Substitutions in a minibinder against a phage major tail tube protein

The binder covered a surface of the phage major tail tube protein made of strands, their neighboring loops and a short helical stretch near the end of the chain. It was a helical minibinder of 74 residues. All structures and changes in binding described here were computed by a model that scored predicted interfaces, and none was measured.

Target sequence: MKVDNGTLNFRVYEDAVVFYGMAEVALPEVSMLAEEVKGGGIAGAFSGVFIGHTEAMSTTLNFRSVTADVTRLMEPRNHQIQLLASQQMWDSAAGEFKEVAVKHLLTGTPSKYSPGKLAPASPTETTIELAVTYFATFIDGVKKMEIDPINCIFFMNGKDWLAQTRRNIGM

Starting binder sequence: GDDEEERRRRRRRFRRFLRRQLKRLEKALPSLKEEMKKGGFDDPEDAKIFKMIIDFFNGQRNQYAEILRRQEEQ

Predicted structure:
């Protein structure tokens, strides 16, 4: 049984403007990395884990209703999204949960819009899917992950896996 | 009318954006694949991770190609 857990609160922004009415965010397929950070010491849990999926990165943003924020996300352009969250993490050395600041940066392009249902006294459950081309995670201000296929960046726990490749192709 | 023209203009801009992103991904992928083929990884786990990175980038390219294909069916 999975216990609903460590996210105390979150806010999502584009260009310093908060999105209102957002119910949840499904982060890209590297979400298992975030769960490992929750389940152990921050440095140790993040090390060496990579999801063995071949699918592209995407994120789903769920809104309680159709708002101007939803239509803004459907504009055909790159959207630079910041997710700021406060999460509880188990600290094995201290034997207690500690609150950490988690920041996710995503750049994405709208790829799917599900307007949901229009029914009296029901939330619309409107969703937008973004095709994500940039995904980075910071924990207490320290970069733990950065993935940018367009600029040939794959950074994980202090290792820049593609540094030589960028040099080889003049980047 | 004006609404129809504006919608067509937005779609053209979006398709141009998608083609540009595809071009960038297609520039990077051959170099990544060449690096994998050369091998020379001291740790076998590094080779596995590098392959997963390439598969990840291919997935991103395929996603953008799919979105572009849908847009061109309009």
């Amino acid at each position: 049984m999975k216990v609903d857990n460590g996210t105390l609160n979150f806010r999502v922004y584009e260009d310093a403007v908060v999105f209102y009415g957002m119910a949840e965010v499904a982060l890209p397929e590297v979400s298992m990395l975030a769960e490992e950070v929750k389940g152990g010491g921050i440095a140790g849990a993040f090390s060496g884990v990579f999801i063995g999926h071949t699918e592209a990165m995407s994120t789903t943003l769920n809104f309680r209703s159709v708002t101007a924020d939803v239509t803004r996300l459907m504009e055909p352009r790159n959207h630079q999204i910041q997710l700021l969250a406060s999460q509880q993490m188990w600290d094995s050395a201290a034997g207690e949960f500690k609150e950490v600041a988690v920041k996710h940066l995503l750049t994405g392009t709208p790829s799917k819009y599900s307007p949901g249902k229009l029914a009296p006294a029901s939330p619309t459950e409107t969703t937008i899917e973004l095709a994500v081309t940039y995904f980075a995670t910071f924990i207490d201000g320290v970069k733990k992950m950065e993935i940018d296929p367009i600029n040939c960046i794959f950074f994980m726990n202090g290792k820049d896996w593609l540094a030589q490749t960028r040099r080889n192709i003049g980047m | 009318g004006d609404d129809e023209e504006e919608r067509r203009r937005r779609r053209r801009r979006f398709r141009r954006f998608l083609r540009r992103q595809l071009k960038r991904l297609e520039k990077a992928l051959p170099s990544l694949k060449e690096e994998m083929k050369k091998g020379g990884f001291d740790d076998p786990e590094d080779a596995k991770i590098f392959k997963m990175i390439i598969d990840f980038f291919n997935g991103q390219r395929n996603q953008y190609a799919e979105i572009l294909r849908r847009q061109e069916e309009q």

Each round altered the working design, the best so far, and was compared with it. Substituted residues belong to the binder, and the partners they touched belong to the target.

Round 1 put alanine in place of Asp55 in the second helix. The starting design had no reliable placement on the target, so the aspartate's contacts were unknown. The prediction was essentially unchanged, and Asp55 stayed. The variant could not be placed reliably either.

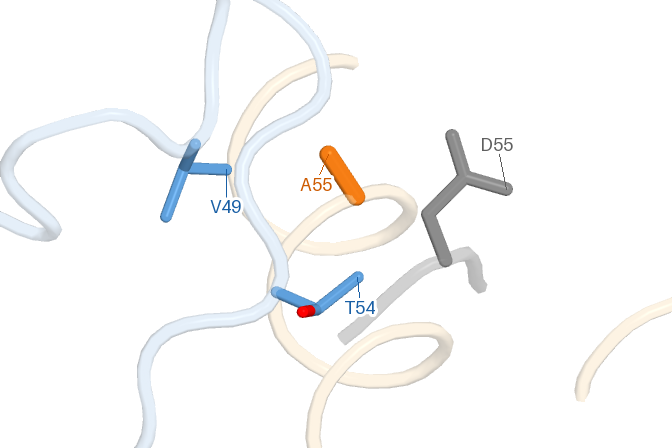
Alanine (orange) in place of Asp55 (gray), with target Val49 and Thr54 (blue). Here and below, any dashes link polar atoms that lie close in one sampled model; the text follows the consensus of the predictions, so the two can differ.

Round 2 tried methionine in place of Leu32 in the first helix, another residue whose contacts were unknown. The variant came out ahead in the prediction and became the working design. It now had a defined placement, with binder Met32 resting against target Leu162 and Thr165. The flexible, unbranched methionine may have fitted this patch more easily than leucine.

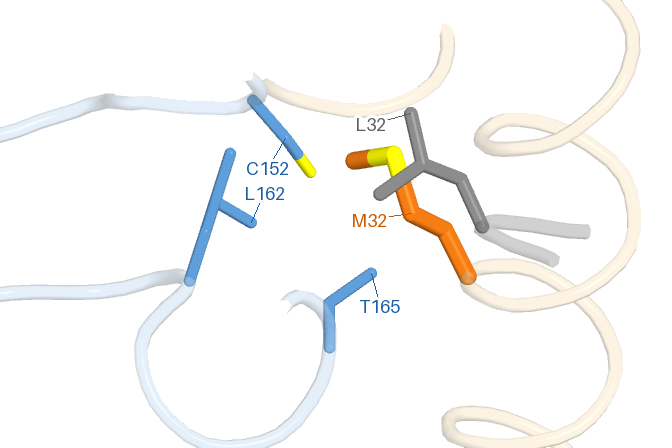
Methionine in place of Leu32, with target Cys152, Leu162 and Thr165.

Round 3 put tyrosine in place of that Met32, which lay against Leu162 and Thr165. It was inferior by the score, so methionine remained. The placement became uncertain again, suggesting that a rigid aromatic ring suited this spot less well than a pliable chain.

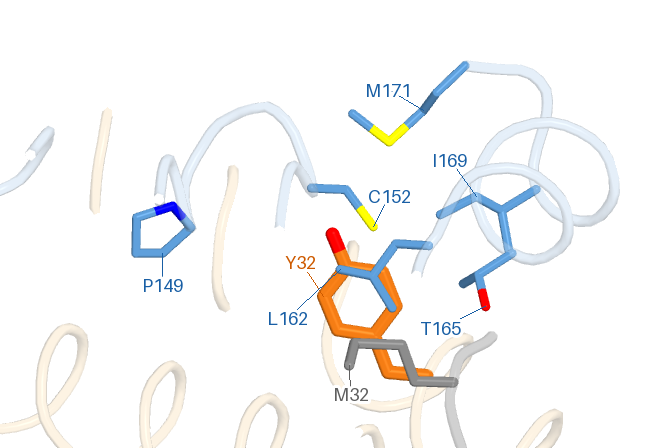
Tyrosine in place of binder Met32, with target residues including Cys152, Leu162 and Thr165.

Round 4 combined arginine in place of Gln21, phenylalanine in place of Arg24, valine in place of Glu45 and tryptophan in place of Ile49. Gln21 had touched Ile150, while Arg24 hydrogen-bonded to Asn151 and the Ile150 backbone. Glu45 had grazed Leu33, and Ile49 had leaned on Trp161. The variant was expected to be a much weaker binder and was dropped. It had no dependable placement. Lost hydrogen bonds or crowding at Trp161 were plausible causes, but no substitution could be singled out.

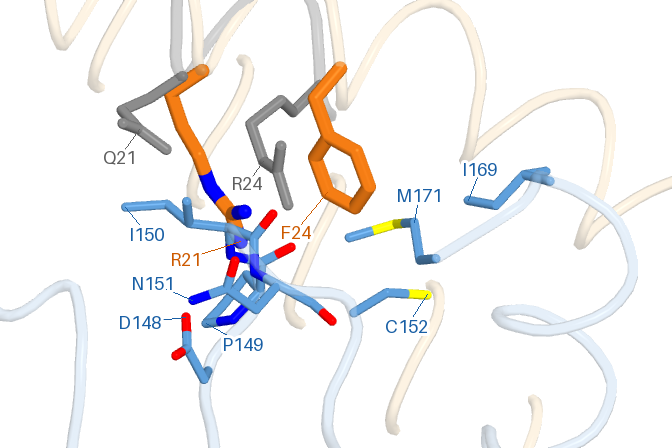
Phenylalanine in place of Arg24 and arginine in place of Gln21, overlaid on the earlier pose, with target residues including Ile150 and Asn151.

Round 5 introduced valine in place of Ile67, which brushed Thr109 and Ala131 from the second helix. The substitution was predicted to stabilize the complex and was kept. Valine made the same faint contacts, while binder Arg24 lost its hydrogen bond to the target's Ile150 backbone. These contacts did not explain the gain.

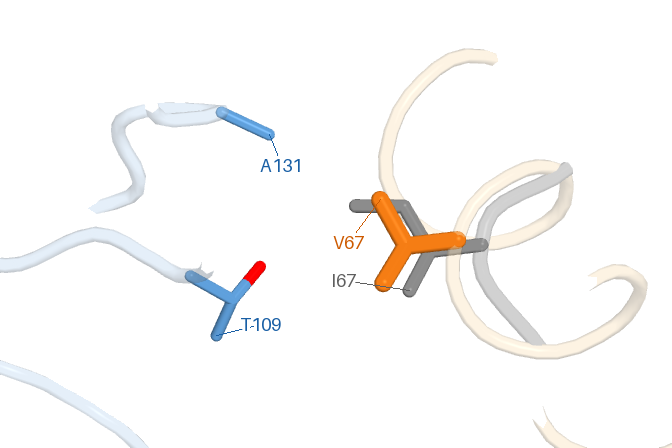
Valine in place of Ile67, with target Thr109 and Ala131.

Round 6 brought lysine in place of Arg24, arginine in place of Met32, glutamate in place of Asp46 and asparagine in place of Asp55. Arg24 had hydrogen-bonded to Asn151, and Met32 had covered Leu162 and Thr165. Asp46 had formed a salt bridge with Lys159 and touched Trp161, whereas Asp55 had no consistent partner. The set came out far behind in the prediction and was discarded. No new contacts could be trusted. A charge beside nonpolar Leu162 may have been costly, although the altered reach at positions 24 and 46 could also have mattered.

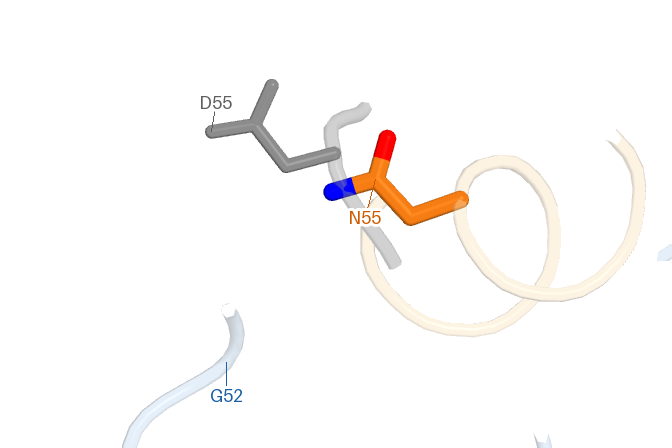
Asparagine in place of Asp55, overlaid on the earlier pose, with target Gly52.

Round 7 tested asparagine in place of Ala28, a first-helix residue seated against Cys152. This was predicted to destabilize the complex greatly, and alanine stayed. The binder lost its defined placement, probably because the helix passed too close to the target here to admit a larger, polar group.

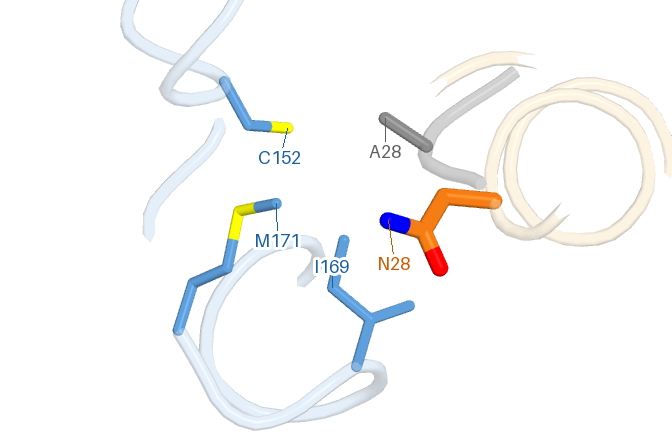
Asparagine in place of Ala28, overlaid on the earlier pose, with target Cys152, Ile169 and Met171.

Round 8 paired isoleucine in place of Arg11 with arginine in place of Ile49. Arg11 had lain along Pro76, and Ile49 against Leu33 and Trp161. The pair was far inferior by the score and was not kept. Its position on the target was unresolved. Arginine may have been a poor match for the hydrophobic partners of position 49, but the loss of Arg11 was not tested separately.

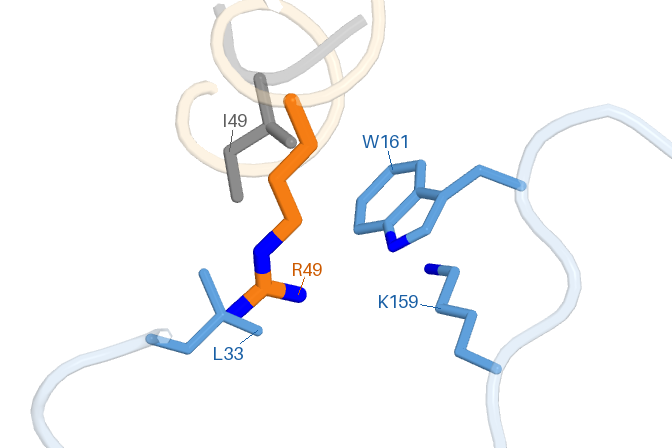
Arginine in place of Ile49, overlaid on the earlier pose, with target Leu33, Lys159 and Trp161.

Round 9 put leucine in place of Phe14, which contacted Pro76, Arg77 and Thr109 from the first helix. The two designs were about level in the prediction, so Phe14 stayed. Leucine reached the same partners, suggesting that an aromatic ring was dispensable. Elsewhere, binder Arg10 gained a salt bridge with target Glu75 but approached the like charge of Arg77. Binder Phe17 picked up target Ile150, and binder Arg70 lost its hydrogen bond to the target's Ser111 backbone. These shifts may have offset one another.

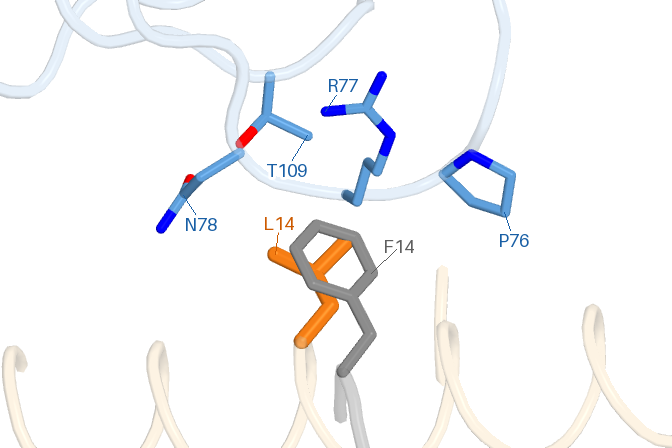
Leucine in place of Phe14, with target Pro76, Arg77, Asn78 and Thr109.

Round 10 used proline in place of Met32 and glutamine in place of Phe50. Both original residues had touched Leu162, and the methionine also met Thr165. The variant was expected to be a far weaker binder and was set aside. It could not be positioned with confidence. Proline tends to disrupt helices and glutamine offers less nonpolar surface than phenylalanine, so either could have undone the packing around Leu162.

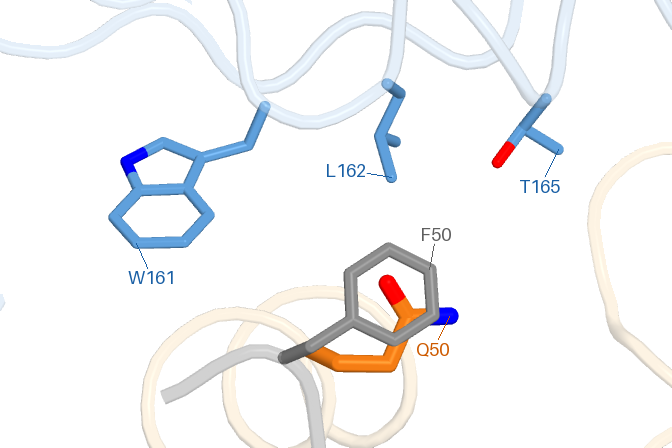
Glutamine in place of Phe50, overlaid on the earlier pose, with target Trp161, Leu162 and Thr165.

Round 11 tried tyrosine in place of Asp46, the second-helix residue that paired with Lys159 and touched Trp161. The prediction put it far behind, and aspartate was retained. The placement was no longer reliable, likely because tyrosine removed the salt bridge and added bulk beside the tryptophan.

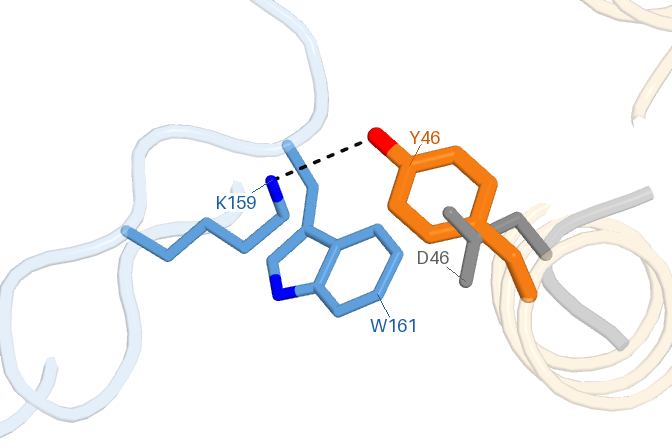
Tyrosine in place of Asp46, with target Lys159 and Trp161.

Round 12 put alanine in place of Arg70, which hydrogen-bonded to the Ser111 backbone from late in the second helix. The score hardly distinguished the two, and Arg70 stayed. Alanine made no lasting contact, so that hydrogen bond appeared to contribute little.

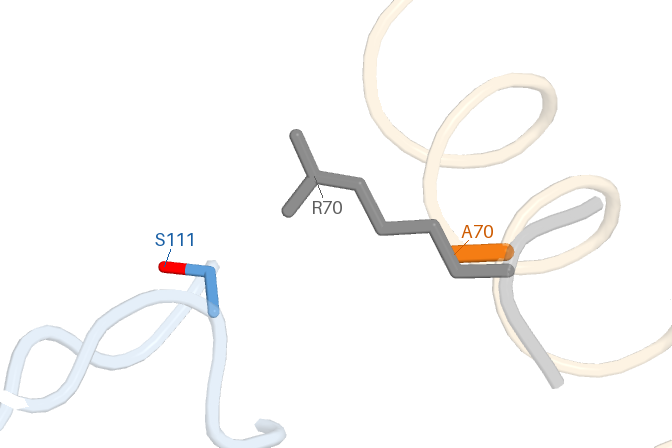
Alanine in place of Arg70, with target Ser111.

Round 13 combined histidine in place of Phe14 with aspartate in place of Phe17. Phe14 had touched Pro76, Arg77 and Thr109, and Phe17 had rested on Asn78. The pair was superior by the score, and both were carried forward. His14 kept the old partners and added Asn78, while Asp17 had no regular contact. Polar residues may have suited this largely polar loop better than two phenylalanines, though their separate effects were unknown.

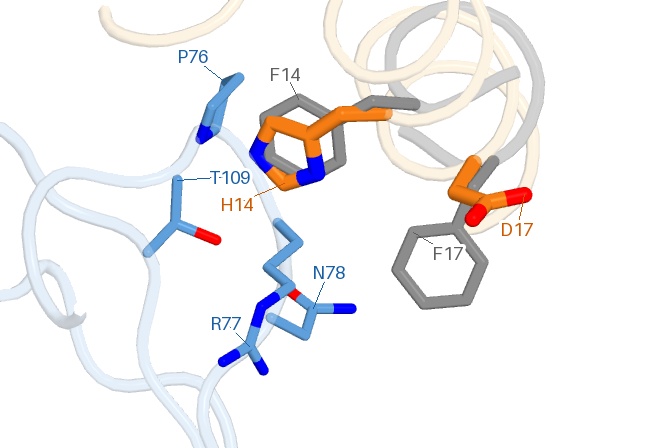
Histidine in place of Phe14 and aspartate in place of Phe17, with target Pro76, Arg77, Asn78 and Thr109.

Round 14 introduced leucine in place of Arg10 and alanine in place of Ser31, both in the first helix. Arg10 had skimmed Pro76, and Ser31 had only lightly met Thr165, Asn168 and Ile169. Expected to be a stronger binder, this variant became the working design. Leu10 remained marginal at Pro76, while Ala31 settled against Ile169. That nonpolar contact and alanine's preference for helices offered a possible explanation, but Leu10 could have contributed too.

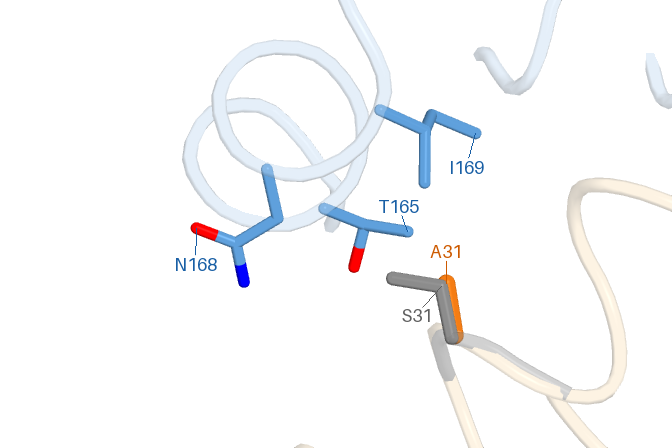
Alanine in place of Ser31, with target Thr165, Asn168 and Ile169.

Round 15 tested asparagine in place of Phe56, which reached from the second helix to Met57, Ile147 and Phe154. It was predicted to destabilize the complex severely, and phenylalanine remained. No reliable placement emerged. A short amide probably could not fill the hydrophobic site that the ring had occupied.

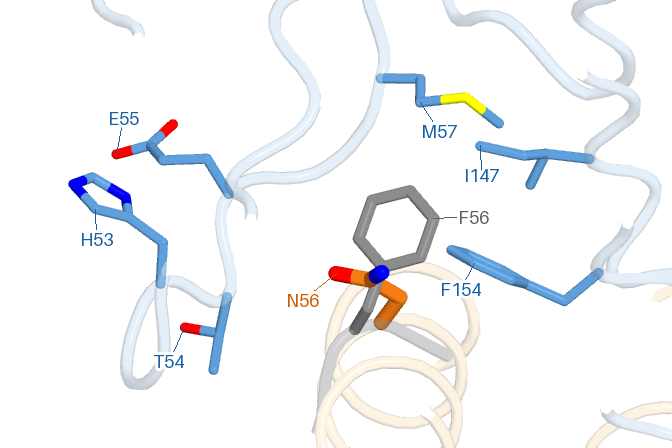
Asparagine in place of Phe56, overlaid on the earlier pose, with target residues including Met57, Ile147 and Phe154.

Round 16 brought lysine in place of Arg8, methionine in place of Leu25, and glutamine in place of both Glu35 and Met52. Arg8 had no consistent partner, and Leu25 had touched Pro149. Glu35 had lain against Gln164 and hydrogen-bonded to the backbone and side chain of Thr165. Met52 had covered the target's Met32, Val49, Phe50 and Ile51. The combination came out ahead in the prediction and was adopted. Met25 kept Pro149 and added Thr133 and Ile150, Gln35 preserved the glutamate's contacts, and Lys8 still lacked a partner. Gln52 only grazed target Met32 and Ile51, and binder Tyr64 lost contact with target Ile150. Broader packing by Met25 may have outweighed these losses, but no substitution was isolated.

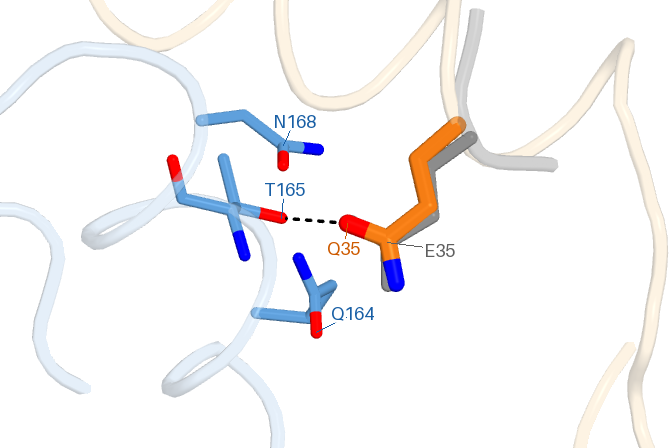
Glutamine in place of Glu35, with target Gln164, Thr165 and Asn168.

The design from round 16 was the best overall, far superior to the start by the score and with a confidently predicted interface. It carried Lys8, Leu10, His14, Asp17, Met25, Ala31, Met32, Gln35, Gln52 and Val67.

Final binder sequence: GDDEEERKRLRRRHRRDLRRQLKRMEKALPAMKEQMKKGGFDDPEDAKIFKQIIDFFNGQRNQYAEVLRRQEEQ

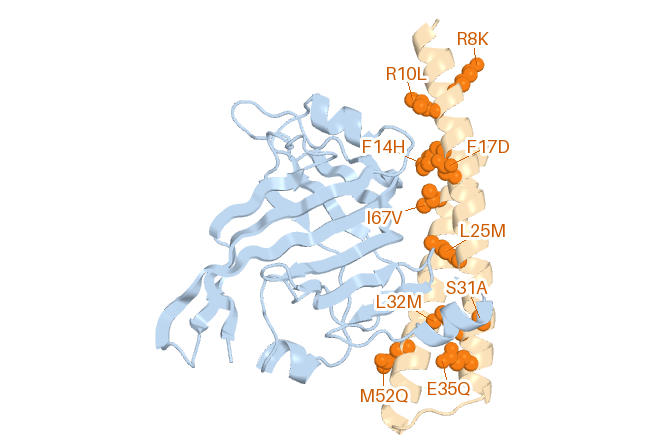
The final complex, with the target in pale blue, the binder in pale orange and side chains that differ from the start as orange spheres.

The predictions favored nonpolar packing from both helices, with side chains sized to each patch. On the binder's first helix, that meant flexible methionine at position 32 against target Leu162 and small alanine at 28 against Cys152. Ala31 against Ile169 and Met25 over Pro149 and Ile150 fitted the pattern, though both arrived with other substitutions. On the second helix, the predictions favored a large hydrophobic ring at 56 against Met57, Ile147 and Phe154, and aspartate at 46 beside Lys159. Binder Ile49, Phe50, Ile53 and Phe57 covered the area around target Trp161 and Leu162, but none was tested alone.

The favored design also held hydrogen bonds from binder His14 to target Thr109, Gln21 to Asn78, Arg24 to Asn151 and once more the Ile150 backbone, Gln35 to Thr165, and Gln60 to the Met57 and Val132 backbones. Binder positions 14 and 70 tolerated change. The predictions argued against tyrosine at 32 or 46 and asparagine at 28 or 56 and, less directly, against proline at 32 or charged and polar replacements for the hydrophobic residues at 32, 49 and 50.